Designing an antibody Fv against a bacterial alcohol dehydrogenase-like domain

The starting design is an antibody Fv that sits on a mostly helical surface of an Fe-containing alcohol dehydrogenase-like C-terminal domain-containing protein from bacteria.

Target: MFSIPHGVICACLLPHVMEVNVKALQRIGTLEFLSRYDEVARLLTGKPDAGATHGIDWIHDLCNALDVAPLFEFGITEAHFPEMIAGAKRASSMKGNPVELTDEELMEILRKAV

Starting design: VH: EVKLLESGGGLVQPGGSLKLSCAASGFDVGRYYMNWVRQAPGKGLEWIGEIQRYRPSANYTPSLKDKFIISRDNAKNTLYLQMIKVRSEDTALYYCVRRDWELDLFDSWGQGTLVTVSA VL: QAVVTQESALTTSPGETVTLTCRSSTGAVTTINYANWVQEKPDHLFTGLIGGTSNRLPGVPARFSGSLIGDKAALTITGAQTEDEAIYFCALDYGGLWVFGGGTKLTVL

Modelled complex:
């Protein structure tokens, strides 16, 4: 794997993971977790009528303000994605994620982050 | 109200260059996936490419990758299509199209701007 | 490059249910293709109808629905109306690369 600080990789992925999770939760119809994204959005934005999309946009704005670089600036290309997905599935177990993502959804996250 | 207005079309000679504009209103162009789609006379739709939200990177139909550059200017809320070394088959109506990420839906279409490539 | 195939033309009558299909040359259409349906009416008026396989754009009549039927994406118009006479395009996402079908001309007589 690359010698990149864990926190930097997480920051690169965060808004894209949130987008893919929201779409997966809508597909499955799990309203509890979608409402939690709405709550997070209200906390982040300070706006009582904020929904999940506003929270995700807030995170995108923060990442831009902090100059968080895309993955390709760390030498990551699509050639690396299969190994990264295999490693993520082993290391993370996806336990903390509100939905189990498919390999294609994980690929989508990486493509958005590059 | 979301609106997309293309401009910059017109008559251009083969081998020439042309830059199309799409003025957006009612939303921030940097927060959406923005697309260019064209329709040649009597033909269907051909997707040219899409620029990412929040980022300058774009994806293109592979056969068109070296012919077009998609960019945007967030301060002007405007999407651009730079056309390079145009040929007669590039004659088409060019549409600016927004894609909503939550619905994954091409939800707003402009009226199109006509590019005619003729000697 | 993937090819997206639609019926070239279909004819229906007011009140009938009609289904348009969208086939991928690469295999079965699934939710990962985020199937889109777009209506073209005269003077190049394009209106988005469906995205993400089944998500209807607010304001689009409920008679339009999107689904997967077998290996294809489908647009079903339940109770077709004369104003539904139009050309319908589908589009499929292939890992960030979109491909439009050739369009289906729907005639409502």
């Amino acid at each position: 794997m690359f010698s990149i600080p864990h926190g930097v990789i997480c920051a690169c992925l965060l808004p894209h993971v949130m987008e893919v999770n929201v779409k997966a939760l809508q597909r499955i119809g799990t309203l509890e977790f979608l409402s939690r994204y709405d709550e997070v959005a209200r906390l982040l934005t300070g706006k009582p009528d904020a929904g999940a999309t506003h929270g995700i946009d807030w995170i995108h704005d923060l990442c831009n303000a902090l100059d968080v670089a895309p993955l390709f600036e760390f030498g990551i290309t699509e050639a690396h994605f299969p190994e990264m997905i295999a490693g993520a599935k082993r290391a993370s177990s996806m336990k903390g994620n509100p939905v189990e993502l498919t390999d294609e959804e994980l690929m989508e996250i990486l493509r958005k982050a590059v | 109200e979301v609106k997309l207005l293309e401009s910059g079309g017109g008559l251009v000679q083969p081998g020439g260059s042309l830059k199309l504009s799409c003025a957006a209103s009612g939303f921030d162009v940097g927060r959406y996936y923005m697309n260019w789609v064209r329709q040649a006379p009597g033909k269907g739709l051909e997707w040219i490419g899409e620029i990412q939200r929040y980022r300058p990177s774009a994806n293109y139909t592979p056969s068109l990758k070296d012919k077009f550059i998609i960019s945007r200017d967030n301060a002007k809320n405007t999407l651009y299509l730079q056309m390079i070394k145009v040929r007669s088959e590039d004659t088409a109506l060019y549409y600016c199209v927004r894609r909503d990420w939550e619905l994954d839906l091409f939800d707003s279409w402009g009226q199109g701007t006509l590019v005619t490539v003729s000697a | 490059q993937a090819v997206v195939t639609q019926e070239s033309a279909l004819t229906t009558s007011p009140g009938e249910t009609v289904t348009l299909t969208c086939r991928s040359s690469t295999g079965a259409v699934t939710t990962i293709n985020y199937a889109n349906w777009v209506q073209e009416k005269p003077d190049h008026l394009f209106t988005g109808l469906i995205g993400g396989t089944s998500n209807r754009l607010p304001g689009v009549p409920a008679r339009f629905s999107g689904s997967l039927i077998g290996d294809k994406a489908a647009l079903t118009i339940t109770g077709a109306q004369t104003e539904d006479e139009a050309i319908y395009f589908c589009a499929l996402d292939y890992g960030g690369l979109w491909v439009f079908g050739g369009g289906t001309k729907l005639t409502v007589l």

Residues are numbered sequentially along each chain, and those marked heavy or light belong to the antibody. All structures and binding changes here come from computer prediction, not experiment.

Heavy R31 forms a salt bridge with target D61, and heavy R53 with target E19 and D57. Heavy Y54 hydrogen-bonds to target D57 and lies against H60, while heavy R55 rests on target P70. In CDR-H3, heavy W101 nestles among target E19, K23, T53 and I56, and heavy D104 pairs with target K23. Light I32 meets target E104, and light Y34 hydrogen-bonds to target E108.

Each variant is built on and compared with the reference, the best design so far.

Is light G95->Y expected to keep, gain or lose binding? Result: It is likely to lose much of its binding. The CDR-L3 glycine only grazes target R111, and with tyrosine no reliable complex emerges. The loop may lack room for a ring, or need glycine's flexibility.

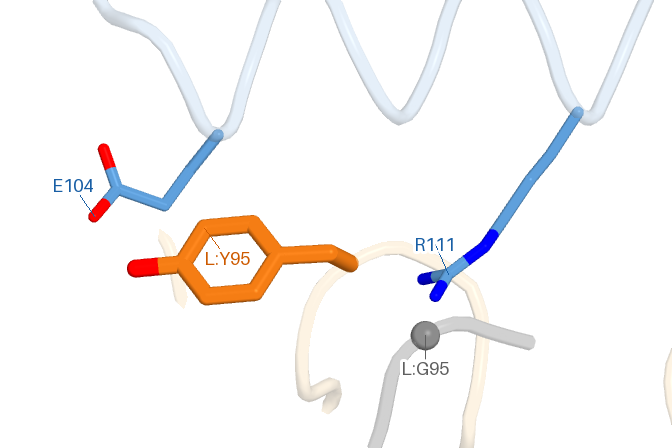
Light G95->Y near target E104 and R111, with the old side chain gray, the new one orange and target residues blue. Throughout, dashed lines are the polar contacts of just the one model drawn; the description keeps to bonds found in a majority of the models.

Is heavy Y54->I + heavy D104->Y + light Y34->F worth pursuing? Result: No, it is predicted to bind far worse. The changes remove the groups that bond to target D57, K23 and E108, and the binder's placement becomes uncertain. No single change can be blamed.

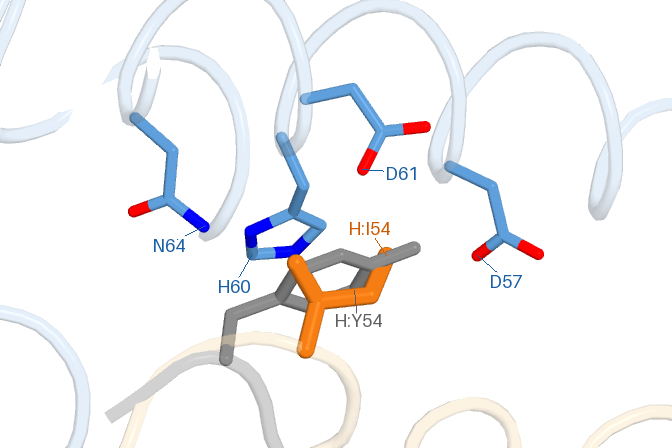
Heavy Y54->I with target D57, H60, D61 and N64.

What does heavy R31->N do to binding? Result: It greatly impairs predicted binding, leaving no dependable pose. Asparagine is short and neutral, so it cannot replace the salt bridge to target D61. This CDR-H1 position appears to need reach, positive charge or both.

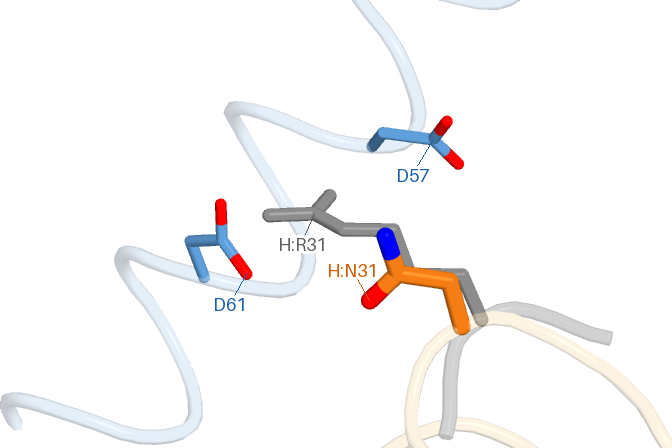
Heavy R31->N with target D57 and D61.

Should heavy R53->E + heavy R55->S + light T31->S keep, gain or lose binding? Result: A large loss is predicted, with no settled complex. Glutamate replaces the partner of target E19 and D57 with a like charge. That is a plausible cause, although the arginine resting on target P70 and the threonine brushing R27 also go.

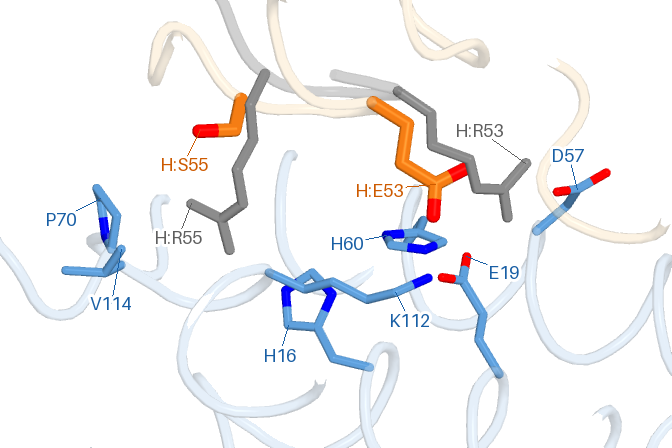
Heavy R53->E + heavy R55->S with target E19, D57, H60 and P70.

Does heavy Y54->N + light T31->Q + light Y34->H merit pursuit? Result: Not for binding, which is predicted to stay about the same. Heavy N54 keeps tyrosine's contacts with target D57 and H60 and adds a backbone hydrogen bond to N64. Light Q31 reaches target R27, but light H34 loses the hydrogen bond to target E108. Gains and losses may cancel, and the reference stays.

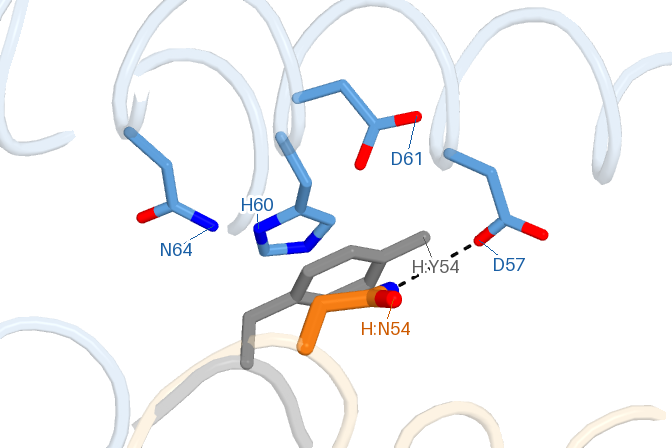
Heavy Y54->N with target D57, H60, D61 and N64.

How does heavy R31->S + heavy R55->G + heavy D104->F affect binding? Result: It sharply weakens modelled binding, and no trustworthy pose remains. The new side chains cannot form the salt bridges to target D61 and K23, and glycine offers no side chain to P70. Losing heavy R31 might be enough, given the asparagine variant.

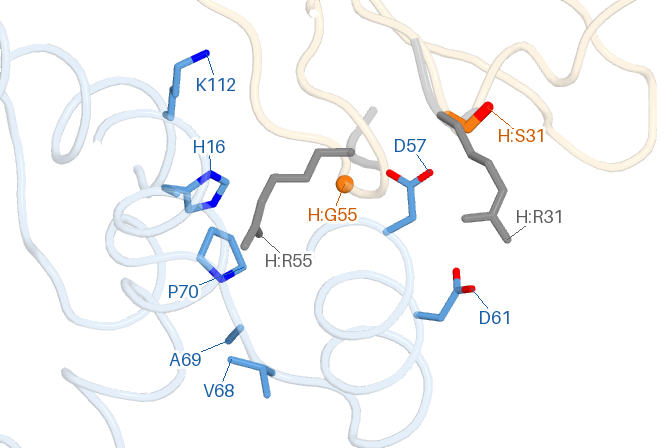
Heavy R31->S + heavy R55->G with target D57, D61 and P70.

Will heavy Y54->W keep, gain or lose binding? Result: It is expected to lose heavily, with the binder no longer reliably placed. Tryptophan stays aromatic, but its larger ring system may not fit where tyrosine meets target D57 and H60.

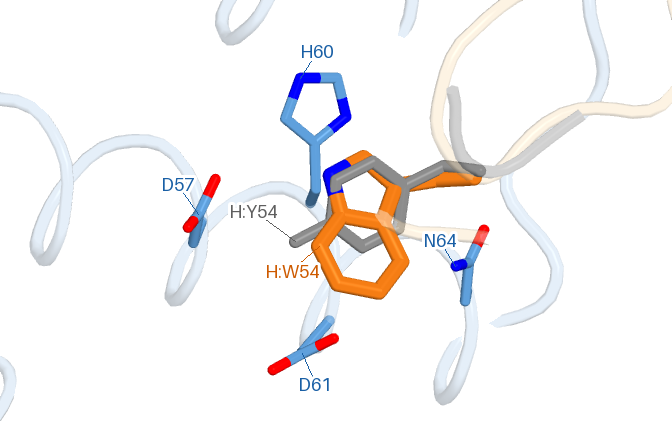
Heavy Y54->W with target D57, H60, D61 and N64.

Is heavy R53->E worth pursuing on its own? Result: No, computed binding is far worse, with no convincing pose. Reversing this CDR-H2 charge is sufficient by itself, probably because attraction to target E19 and D57 turns into repulsion.

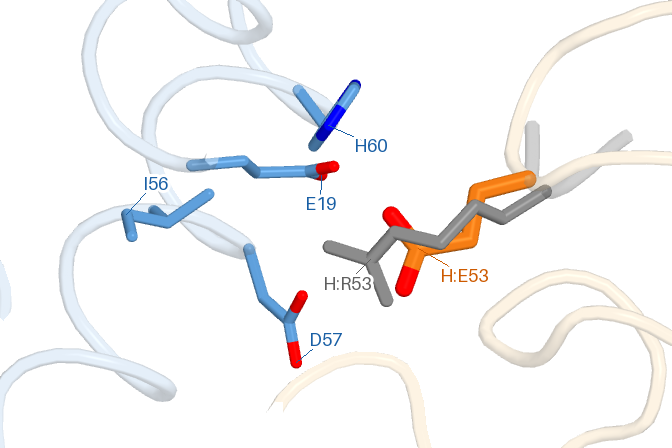
Heavy R53->E, laid onto the reference pose, with target E19, I56, D57 and H60.

What does light T31->A do to binding? Result: It leaves predicted binding essentially unchanged. Threonine only brushes target R27 and alanine makes no lasting contact, so this CDR-L1 side chain seems to contribute little. The starting design remains the reference.

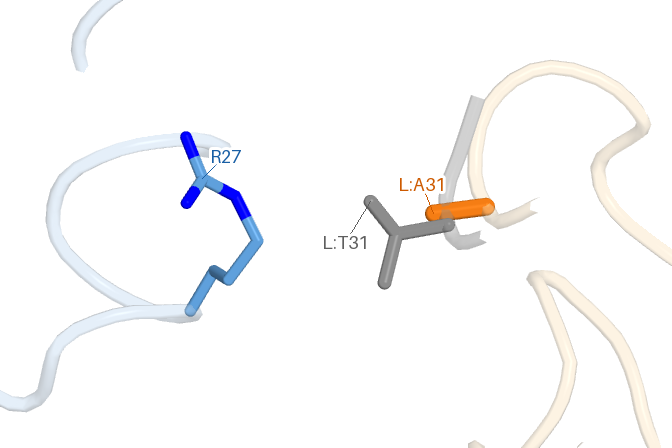
Light T31->A with target R27.

Is heavy Y33->H expected to keep, gain or lose binding? Result: A large gain is likely, and this variant becomes the reference. Tyrosine only skims target E19 and K112, and histidine has no stable target contact. The new contacts arise in CDR-H2, where heavy Q52 settles against target K112 and heavy R55 hydrogen-bonds to the backbone of target A113 and V114. The smaller ring may let that neighbouring loop seat better, though heavy E102 loses contact with target T53.

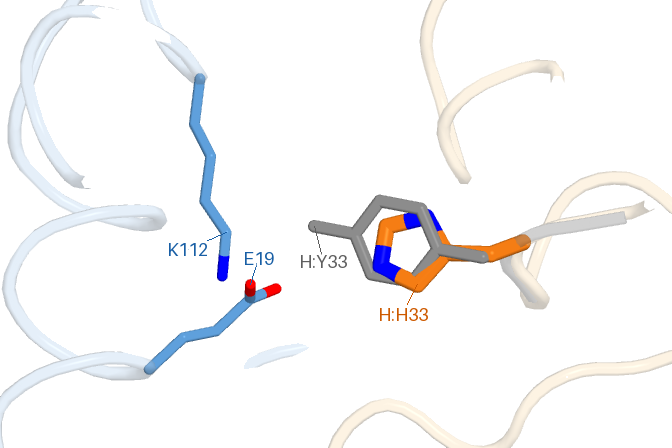
Heavy Y33->H with target E19 and K112.

Does heavy R53->A merit pursuit? Result: No, it is predicted to bind far worse and finds no firm pose. Alanine removes the salt bridges to target E19 and D57 without adding repulsion, which suggests that the arginine itself helps anchor the binder.

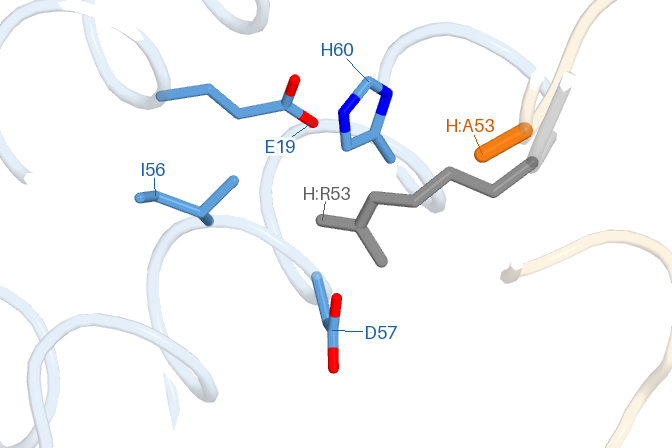
Heavy R53->A with target E19, I56, D57 and H60.

How does heavy Y54->F affect binding? Result: It enhances predicted binding and is carried forward. In the current reference, tyrosine lies against target D57 and H60 without its earlier hydrogen bond. Phenylalanine keeps that packing and gains a backbone hydrogen bond to target N64. Shedding an unused hydroxyl may let the ring settle more comfortably.

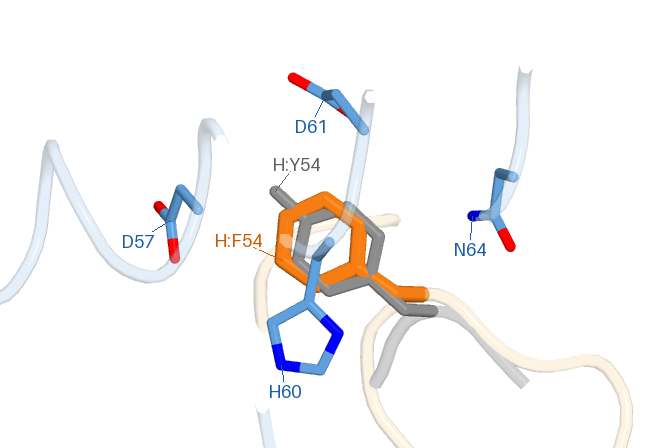
Heavy Y54->F with target D57, H60, D61 and N64.

Should heavy Q52->D + heavy R53->K + heavy F54->I keep, gain or lose binding? Result: A large loss is expected, and the pose becomes unreliable. Aspartate adds negative charge near target H16 and K112. Lysine stays positive but lacks arginine's broad head for bridging target E19 and D57, and isoleucine removes the flat ring against H60. Their effects cannot be separated.

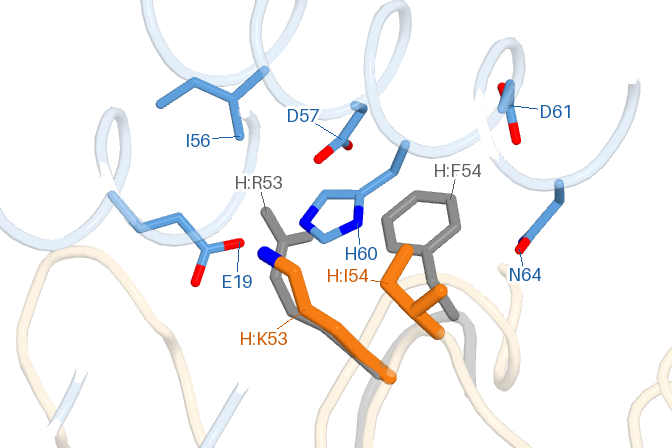
Heavy R53->K + heavy F54->I, laid onto the reference pose, with target E19, D57, H60 and N64.

Is heavy R55->D + light T31->L + light I32->L worth pursuing? Result: No, modelled binding is far worse, with no credible placement. In the reference, heavy R55 hydrogen-bonds to the backbone of target K112, A113 and V114. Aspartate cannot donate such bonds and may be repelled by the end of the target chain. The leucines could also matter, particularly where light I32 meets target E104.

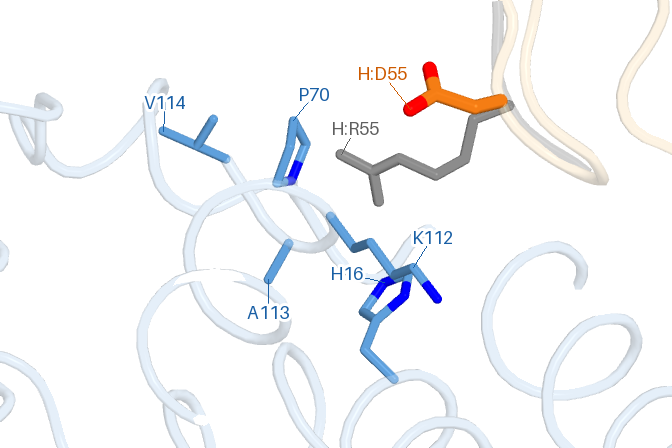
Heavy R55->D, laid onto the reference pose, with target K112, A113 and V114.

What does heavy R55->L + light Y34->V + light G95->L do to binding? Result: It strongly impairs predicted binding. Heavy L55 gives up the backbone bonds and only skims target H16 and K112. Light V34 loses target E108, light L95 merely grazes target E104 and R111, and heavy E102 loses a hydrogen bond to target Q26. The hydrophobic replacements apparently offer too little packing to repay the lost polar contacts.

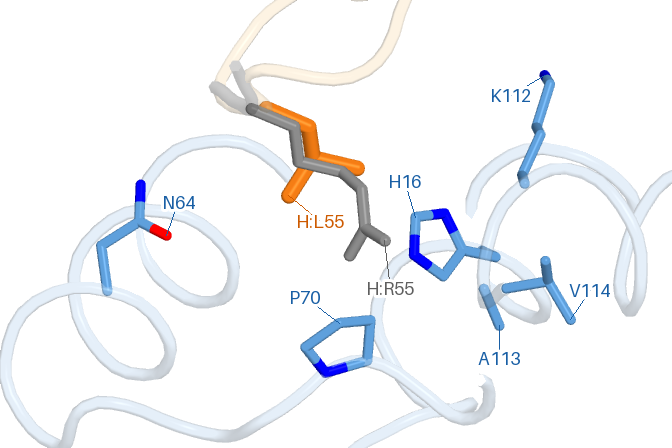
Heavy R55->L with target H16, K112, A113 and V114.

Will heavy R99->K + heavy D104->E + light I32->S keep, gain or lose binding? Result: It is likely to gain binding, and it becomes the reference. The longer heavy E104 keeps the salt bridge to target K23 and also packs against it, despite approaching the like charge of target E108. Light S32 still meets target E104, and neither residue at heavy 99 holds a target contact. Nearby, heavy E102 gains packing on target V22, and light T31 on target R27. The credit belongs to the combination.

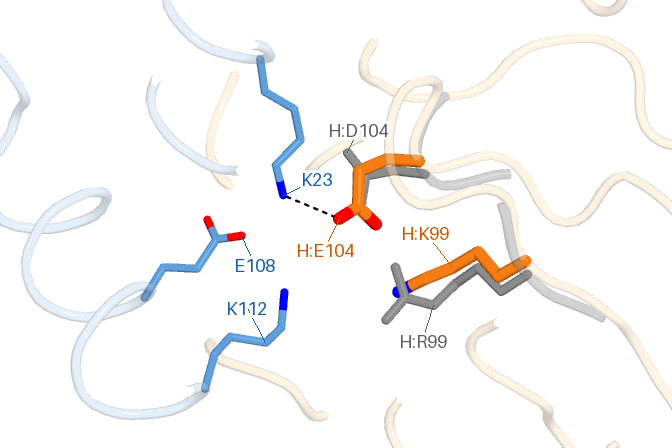
Heavy D104->E + heavy R99->K with target K23, E108 and K112.

The best design overall carries heavy Y33->H + heavy Y54->F + heavy R99->K + heavy D104->E + light I32->S. It is predicted to bind far better than the start, and its interface is modelled with confidence.

Final design: VH: EVKLLESGGGLVQPGGSLKLSCAASGFDVGRYHMNWVRQAPGKGLEWIGEIQRFRPSANYTPSLKDKFIISRDNAKNTLYLQMIKVRSEDTALYYCVRKDWELELFDSWGQGTLVTVSA VL: QAVVTQESALTTSPGETVTLTCRSSTGAVTTSNYANWVQEKPDHLFTGLIGGTSNRLPGVPARFSGSLIGDKAALTITGAQTEDEAIYFCALDYGGLWVFGGGTKLTVL

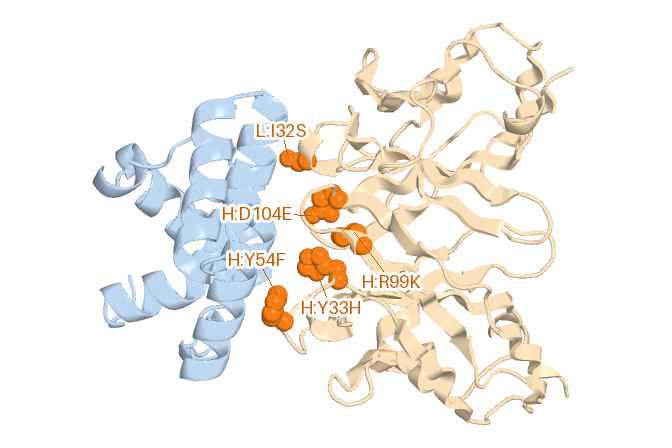
The whole final complex, with the target pale blue, the binder pale orange and side chains that differ from the start as orange spheres.

For this target, the predictions favor arginines at heavy 31 and 53, facing the acidic patch of target E19, D57 and D61. Beside them, they favor phenylalanine at heavy 54 against target H60, and histidine over tyrosine at heavy 33. Heavy R55 stays beside target A113, although it is changed only in combinations and its backbone bonds do not persist in the final model.

Every improved design keeps an acid at heavy 104 for target K23, light Y34 for target E108, and light G95 near target R111. Heavy W101 and E102 make extensive contact around target V22 and T53 but are never varied. Light 31 appears tolerant. The predictions argue against neutralizing or reversing the charges at heavy 31 and 53, against tryptophan at heavy 54 or tyrosine at light 95, and against trading several polar contacts for hydrophobic side chains at once.